# Shaping a minibinder for an archaeal DUF99 protein

The target, a DUF99 family protein from unclassified Candidatus Bathyarchaeota: MGITRLRRVKREIRVLGLASRPRDDGYTVVGVVYRGSLWLDGVLALRLGGGEEPTRGIAEAVRASPHHPQIRVILLQDEQLEGLRPDPYGLRREAERPVIALSRQPSWPEPPEGIYAIGFELELGGSRLHVLSVGLRSLEASAVLRASTRRGETTPEALRVAGLIAEAWSKQKT

The starting minibinder, 67 residues long: QKIKYSDDPKEMLEAVRKAAKERGSKNLAGVAALAENIVKSKKLSKEQKVKLIKLLAKEAEKQDEEQ

Modelled complex:
Amino acid sequence: MGITRLRRVKREIRVLGLASRPRDDGYTVVGVVYRGSLWLDGVLALRLGGGEEPTRGIAEAVRASPHHPQIRVILLQDEQLEGLRPDPYGLRREAERPVIALSRQPSWPEPPEGIYAIGFELELGGSRLHVLSVGLRSLEASAVLRASTRRGETTPEALRVAGLIAEAWSKQKT
Amino acid sequence: QKIKYSDDPKEMLEAVRKAAKERGSKNLAGVAALAENIVKSKKLSKEQKVKLIKLLAKEAEKQDEEQ
Repeated sequence: MGITRLRRVKREIRVLGLASRPRDDGYTVVGVVYRGSLWLDGVLALRLGGGEEPTRGIAEAVRASPHHPQIRVILLQDEQLEGLRPDPYGLRREAERPVIALSRQPSWPEPPEGIYAIGFELELGGSRLHVLSVGLRSLEASAVLRASTRRGETTPEALRVAGLIAEAWSKQKT
Repeated sequence: QKIKYSDDPKEMLEAVRKAAKERGSKNLAGVAALAENIVKSKKLSKEQKVKLIKLLAKEAEKQDEEQ
């Protein structure tokens, strides 16, 4: 899966932020579609059972969403996934969208053949973050992250809101 | 049985609860329970709370139609 070109990253660029929280023997996964950091456009949710491979399940949910045609980039962050480890390279391929993964302690493996990826560091709201961009060049990935993050904040809004929903949903009694 | 929108998160929650009860919808009841946590959040604006509850309710209605 090669490189995607974003000619101009607008402040309304549509991004999907993914979060998860453990529940029972699996995970509750929530995706939130934002226009940059401005407007909430959509929500998707799925349940992953224990032992279920997360990357394919998430990718299928993203592709089935009515928002898939408009989503330009998928955002991941270790802190919002809480132990769930989707493969950013597999997600790029299976969801057919660039992926930007954020971590304070990165351990990403080398990309497989045919997948463009680049690692770099970026400052958001005074915090230094490690970035893996899959399918976007670093300049474009940086522009997406800055458009997706409110001034002074350290987390893209789609990720922040997805985390809050996933946390609330994981506490829902059955 | 149309869910009546409101600019107030607590009213939006009550509208979802009412619809869940009137339709016997387990999916909408689940959204109402989640919305209780959304309404109590100190990290979301009133606008974000209302929009989230509305979007989750629409997803629940879609799932009801698929069953």

The site combines target strands, carrying Tyr34 and Trp39 through Ala45, with a helical face carrying Glu157, Arg160, Val161, Leu164, Ile165, Ala168 and Trp169. Target Gln172 lies in the loop just beyond. The binder meets this largely hydrophobic surface with helix 2, helix 3 and the loop between them.

All structures and mutation effects here come from computational prediction rather than measurement. Each round mutates the best binder so far, called the reference, and compares the result with it.

## Round 1: L56R

Q: If the L56R variant were built, would it bind better than the reference?

A: Probably not; it is predicted to fall short. Binder Leu56, in helix 3, rests against target Val43, whereas the arginine variant cannot be placed reliably. A charge probably sits poorly on this nonpolar patch.

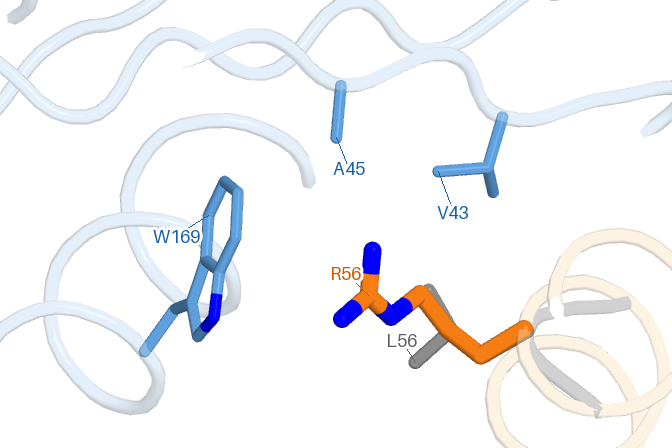
L56R near target Val43 and Trp169, with the old side chain gray, the new one orange and target residues blue. Here and below, any dashes link polar atoms that lie close in one sampled model; a bond that most other predictions lack is treated as absent in the text.

## Round 2: Q48S

Q: Consider Q48S. Does it raise, lower or preserve binding?

A: It preserves predicted binding. Binder Gln48, in helix 3, hydrogen bonds to target Tyr34 and Glu157, while the shorter serine only grazes target Tyr34 and Leu40. Those bonds appear dispensable, but without a gain the reference keeps glutamine.

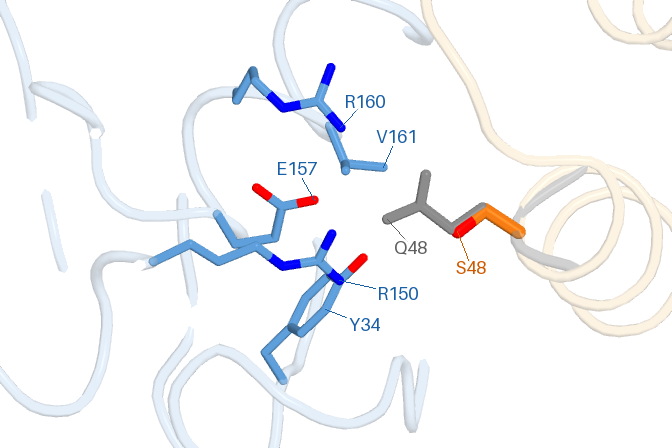
Q48S beside target Tyr34 and Glu157.

## Round 3: K51E

Q: True or false: K51E would cost the binder some binding.

A: True, predicted binding falls. Binder Lys51, in helix 3, lies against target Leu40 and hydrogen bonds to its backbone. Glutamate leaves the docking uncertain, perhaps because nearby target Asp41 repels it.

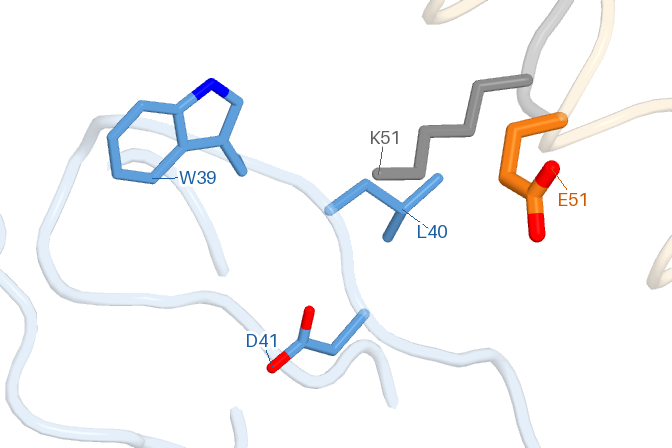
K51E with target Trp39, Leu40 and Asp41.

## Round 4: L34S

Q: Would a binder made with L34S beat the reference?

A: Probably not; weaker binding is expected. Binder Leu34, in helix 2, covers target Ala168 and Trp169. With serine, no dependable arrangement emerges, suggesting that a small polar group cannot replace this hydrophobic cover.

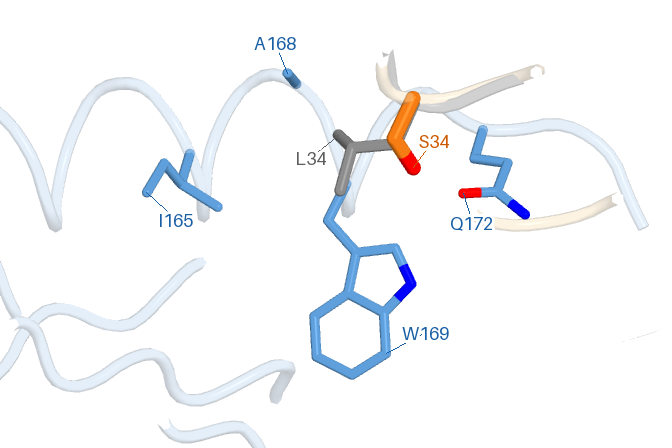
L34S facing target Ala168 and Trp169.

## Round 5: Q48K and L55Y

Q: Take Q48K and L55Y together. Does binding rise, fall or hold?

A: It falls in the prediction. In the reference's helix 3, Gln48 bonds to target Tyr34 and Glu157, and Leu55 lies over target Leu40, Gly42 and Val43. The variant's placement is uncertain. Tyrosine may crowd the strand, but the two mutations' effects cannot be separated.

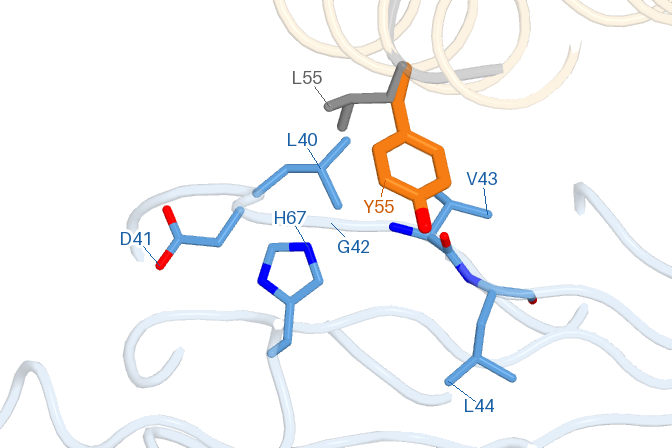
L55Y over target Leu40, Gly42 and Val43.

## Round 6: K51Y

Q: True or false: K51Y would weaken binding.

A: True, as modelled. Binder Lys51 offers target Leu40 a flexible chain and a hydrogen bond, while the tyrosine variant finds no convincing fit. Since glutamate also fares worse, lysine's positive charge or slender reach may matter.

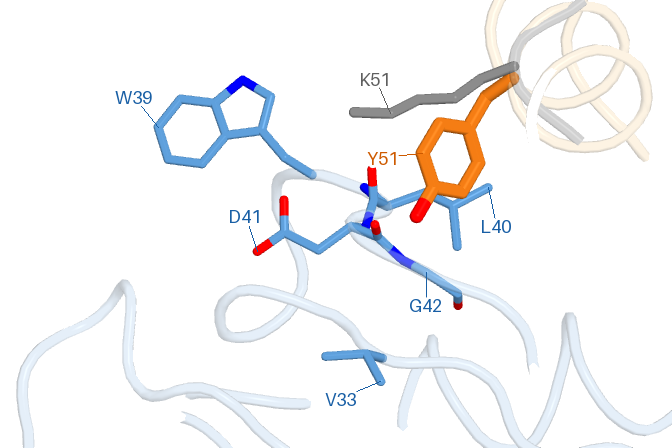
K51Y near target Trp39, Leu40 and Asp41.

## Round 7: L55E

Q: Assuming the L55E variant were built, would it outdo the reference?

A: Most likely, yes, and by a wide predicted margin. Binder Leu55 touches target Leu40, Gly42 and Val43; glutamate touches Asp41, Gly42 and Val43. Meanwhile, binder Asn37 eases off target Ala168, and binder Lys51 loses its hydrogen bond to target Leu40. These contacts do not explain the gain, particularly with an acidic neighbor. L55E enters the reference.

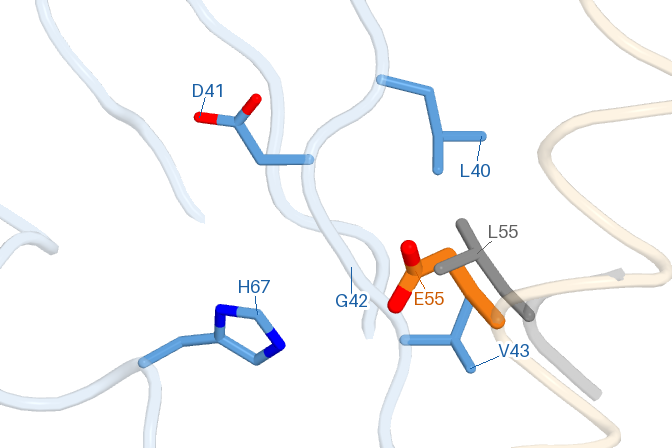
L55E against target Asp41, Gly42 and Val43.

## Round 8: K51D

Q: Consider K51D. Does it strengthen, weaken or preserve binding?

A: It weakens predicted binding. Aspartate still touches target Leu40, as lysine does, but binder Leu44 loses contact with target Val161. The reference already lacks lysine's hydrogen bond, so lost positive charge or reach better fits all three replacements.

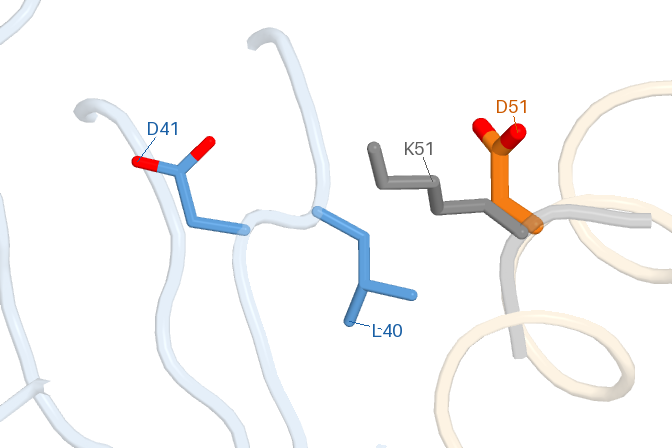
K51D beside target Leu40 and Asp41.

## Round 9: L34V

Q: True or false: L34V would sacrifice some binding.

A: False; binding is predicted to hold. Valine keeps leucine's contact with target Trp169 but gives up Ala168, which binder Asn37 now meets. Set beside serine's result, this suggests that hydrophobic character matters more than exact size. The reference retains Leu34.

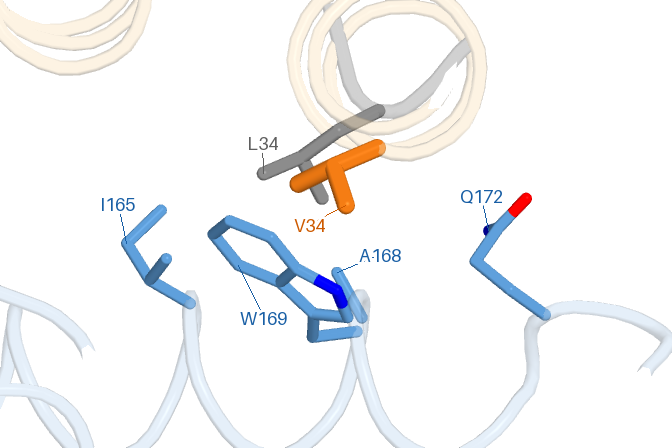
L34V next to target Ala168 and Trp169.

## Round 10: E59M

Q: Would an E59M variant bind more tightly than the reference?

A: Probably not; it is predicted to fall far short. Binder Glu59, in helix 3, only brushes target Val43 and Ala45, yet methionine leaves the complex poorly defined. Such light contacts do not account for the loss.

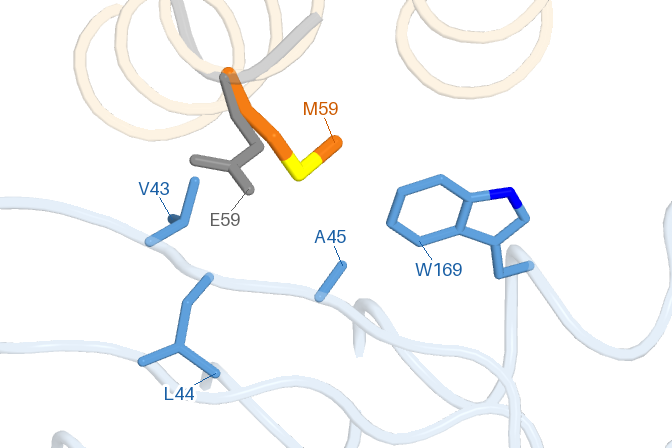
E59M near target Val43 and Ala45.

## Round 11: N37V and L52I

Q: Consider N37V with L52I. Do they raise, lower or preserve binding?

A: They raise predicted binding greatly. In helix 2, binder Asn37 scarcely reaches target Ala168, whereas valine settles against it. In helix 3, binder Ile52 keeps leucine's contacts with target Leu40, Val161 and Ile165. A better hydrophobic fit is plausible, though neither mutation can be credited alone. Both are carried forward.

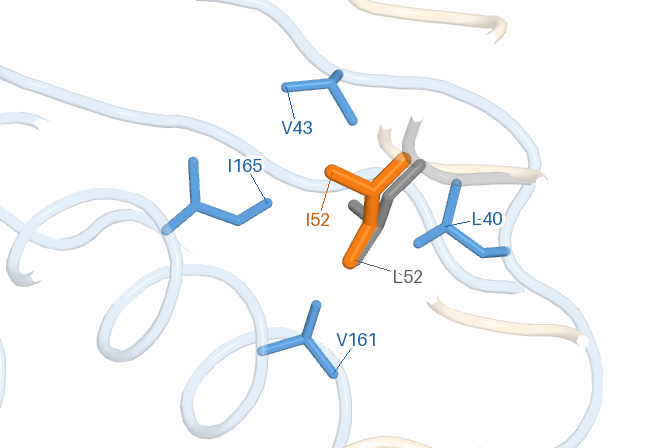
L52I among target Leu40, Val161 and Ile165.

## Round 12: S41D

Q: True or false: S41D would reduce binding.

A: True, and the computed loss is large. Binder Ser41, in the loop, has no lasting target contact. Aspartate forms a salt bridge with target Arg160, but the binder shifts. Its Lys43 loses a backbone hydrogen bond to Arg160 and contact with target Leu164, ending up near Arg160's like charge. Binder Leu44 also leaves target Val161. These costs apparently outweigh the new contacts, which include binder Lys43 pairing with target Glu153 and binder Leu34 meeting target Ile165.

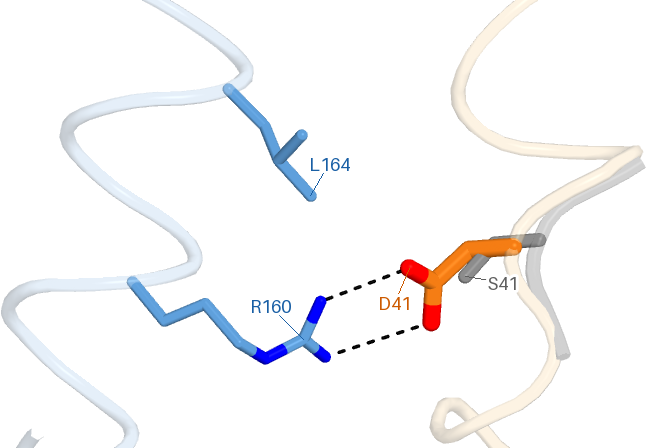
S41D with target Arg160 and Leu164.

## Round 13: G30A and K43F

Q: If built with G30A and K43F, would the binder surpass the reference?

A: Probably not; far weaker binding is expected. Binder Gly30, in helix 2, skims target Gln172, while binder Lys43 holds the loop against target Arg160 and Leu164. The double mutant has no trustworthy placement, and this round alone cannot apportion the loss.

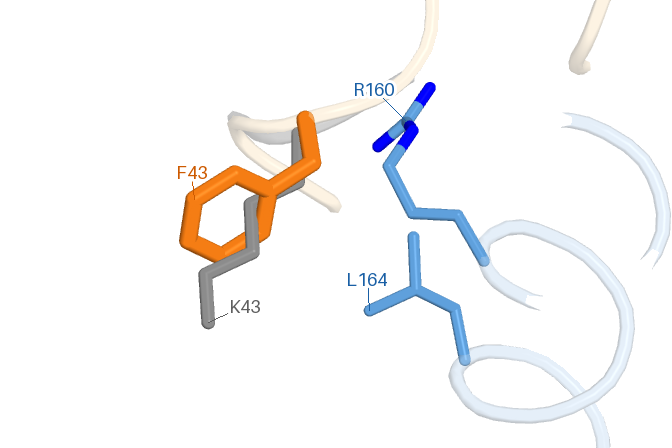
K43F near target Arg160 and Leu164.

## Round 14: A33E and K43F

Q: Take A33E with K43F. Does binding rise, fall or hold?

A: It falls steeply in the prediction. Binder Ala33, in helix 2, lightly touches target Gln172, and binder Lys43 engages target Arg160 and Leu164. With both replaced, the docking is unresolved. Suspicion falls on the shared K43F, while the effect of A33E is unknown.

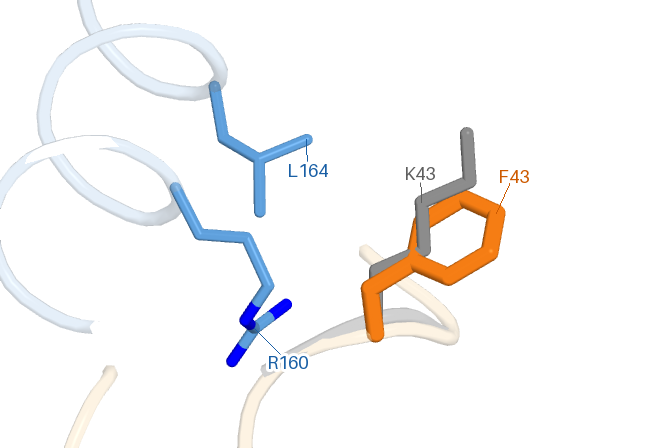
K43F alongside target Arg160 and Leu164.

## Round 15: G30M

Q: True or false: G30M would cost some binding.

A: False; predicted binding improves. Where glycine hardly meets target Gln172, methionine lies against both Gln172 and Trp169. Binder Leu34 also gains contact with Gln172, although binder Leu56 loses Trp169. The flexible, nonpolar chain probably helps cover the tryptophan ring. G30M joins the reference.

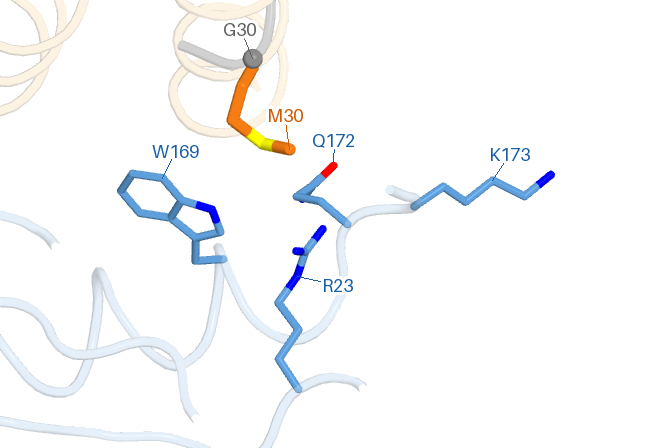
G30M beside target Trp169 and Gln172.

## Round 16: E55D

Q: Assuming the E55D variant were made, would it beat the reference?

A: Probably not; its predicted binding is far weaker. Binder Glu55 now spans target Leu40 through Val43. Aspartate, one carbon shorter, reaches only Gly42 and Val43, though it hydrogen bonds to the latter's backbone. Binder Ile52 trades target Val161 for Val43, and binder Leu34 loses target Gln172. Negative charge alone seems insufficient.

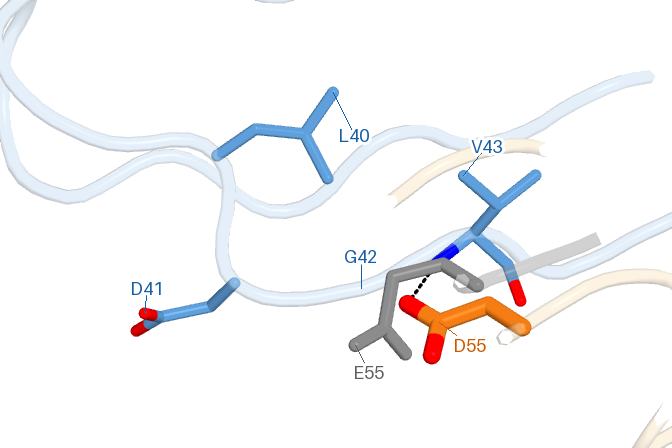
E55D along target Leu40 through Val43.

## Round 17: K43F

Q: Consider K43F alone. Does it raise, lower or preserve binding?

A: It lowers predicted binding sharply. Binder Lys43 leans on target Leu164 and bonds through its backbone to target Arg160. Phenylalanine could in principle do both, yet no reliable complex emerges, so the ring may disturb the loop's fit. This mutation could explain the losses in rounds 13 and 14.

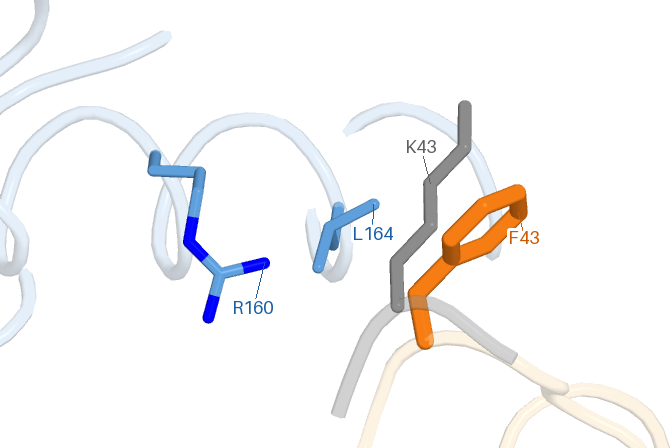
K43F with target Arg160 and Leu164.

## Round 18: E55Q

Q: True or false: E55Q would give up some binding.

A: True, a great deal by prediction. Glutamine is about the size of binder Glu55, which spans target Leu40 through Val43, but it is neutral, and the variant cannot be positioned with confidence. Together with leucine and aspartate, it suggests that both charge and length matter, although no salt bridge explains the charge preference.

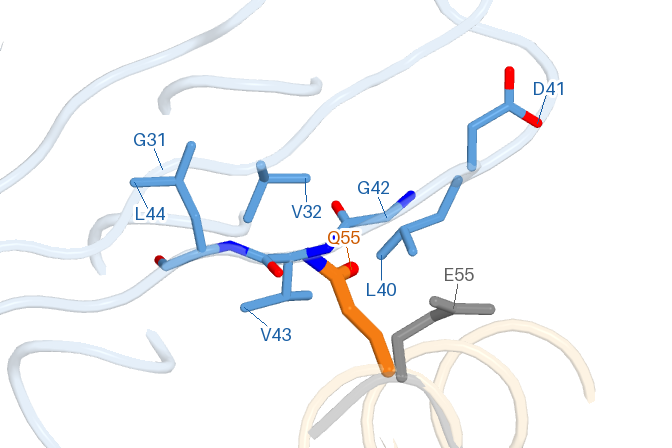
E55Q over target Leu40 through Val43.

## The final design and what the target wants

The best design overall carries G30M, N37V, L52I and L55E: QKIKYSDDPKEMLEAVRKAAKERGSKNLAMVAALAEVIVKSKKLSKEQKVKIIKELAKEAEKQDEEQ

It is predicted to bind far better than the starting binder, and its interface is modelled with confidence.

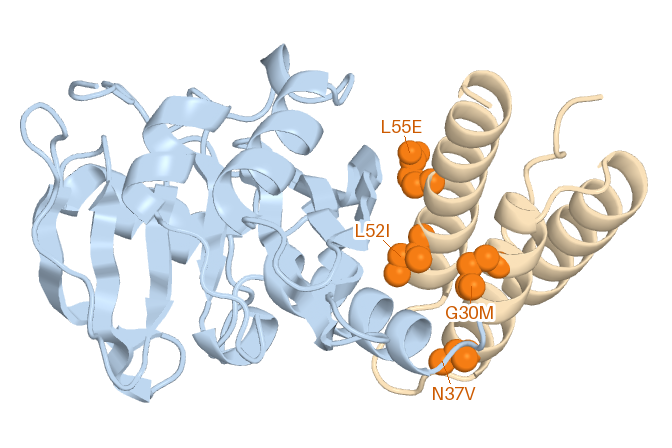
The whole final complex, with the target pale blue, the binder pale orange and side chains that differ from the start as orange spheres.

The predictions favor nonpolar side chains along binder helix 2: methionine at 30 and leucine or valine at 34 over target Trp169, with valine at 37 on target Ala168. In helix 3, binder Ile52 and Leu56 extend this cover across target Leu40, Val43, Val161 and Ile165. Binder Val37 and Ile52 are supported only as a pair.

Along the target strand, the predictions favor lysine at binder position 51 and glutamate at 55 and 59, while position 48 accepts glutamine or serine. The binder's loop fares best with Ser41 and Lys43, the latter meeting target Arg160 and Leu164.

The changes to avoid in the binder, by these predictions, are serine at 34 or arginine at 56 in the hydrophobic patch, an acid or tyrosine at 51, shortening or neutralizing Glu55, methionine at 59 and phenylalanine at 43. So is aspartate at 41, whose new salt bridge comes at the price of the loop's existing contacts.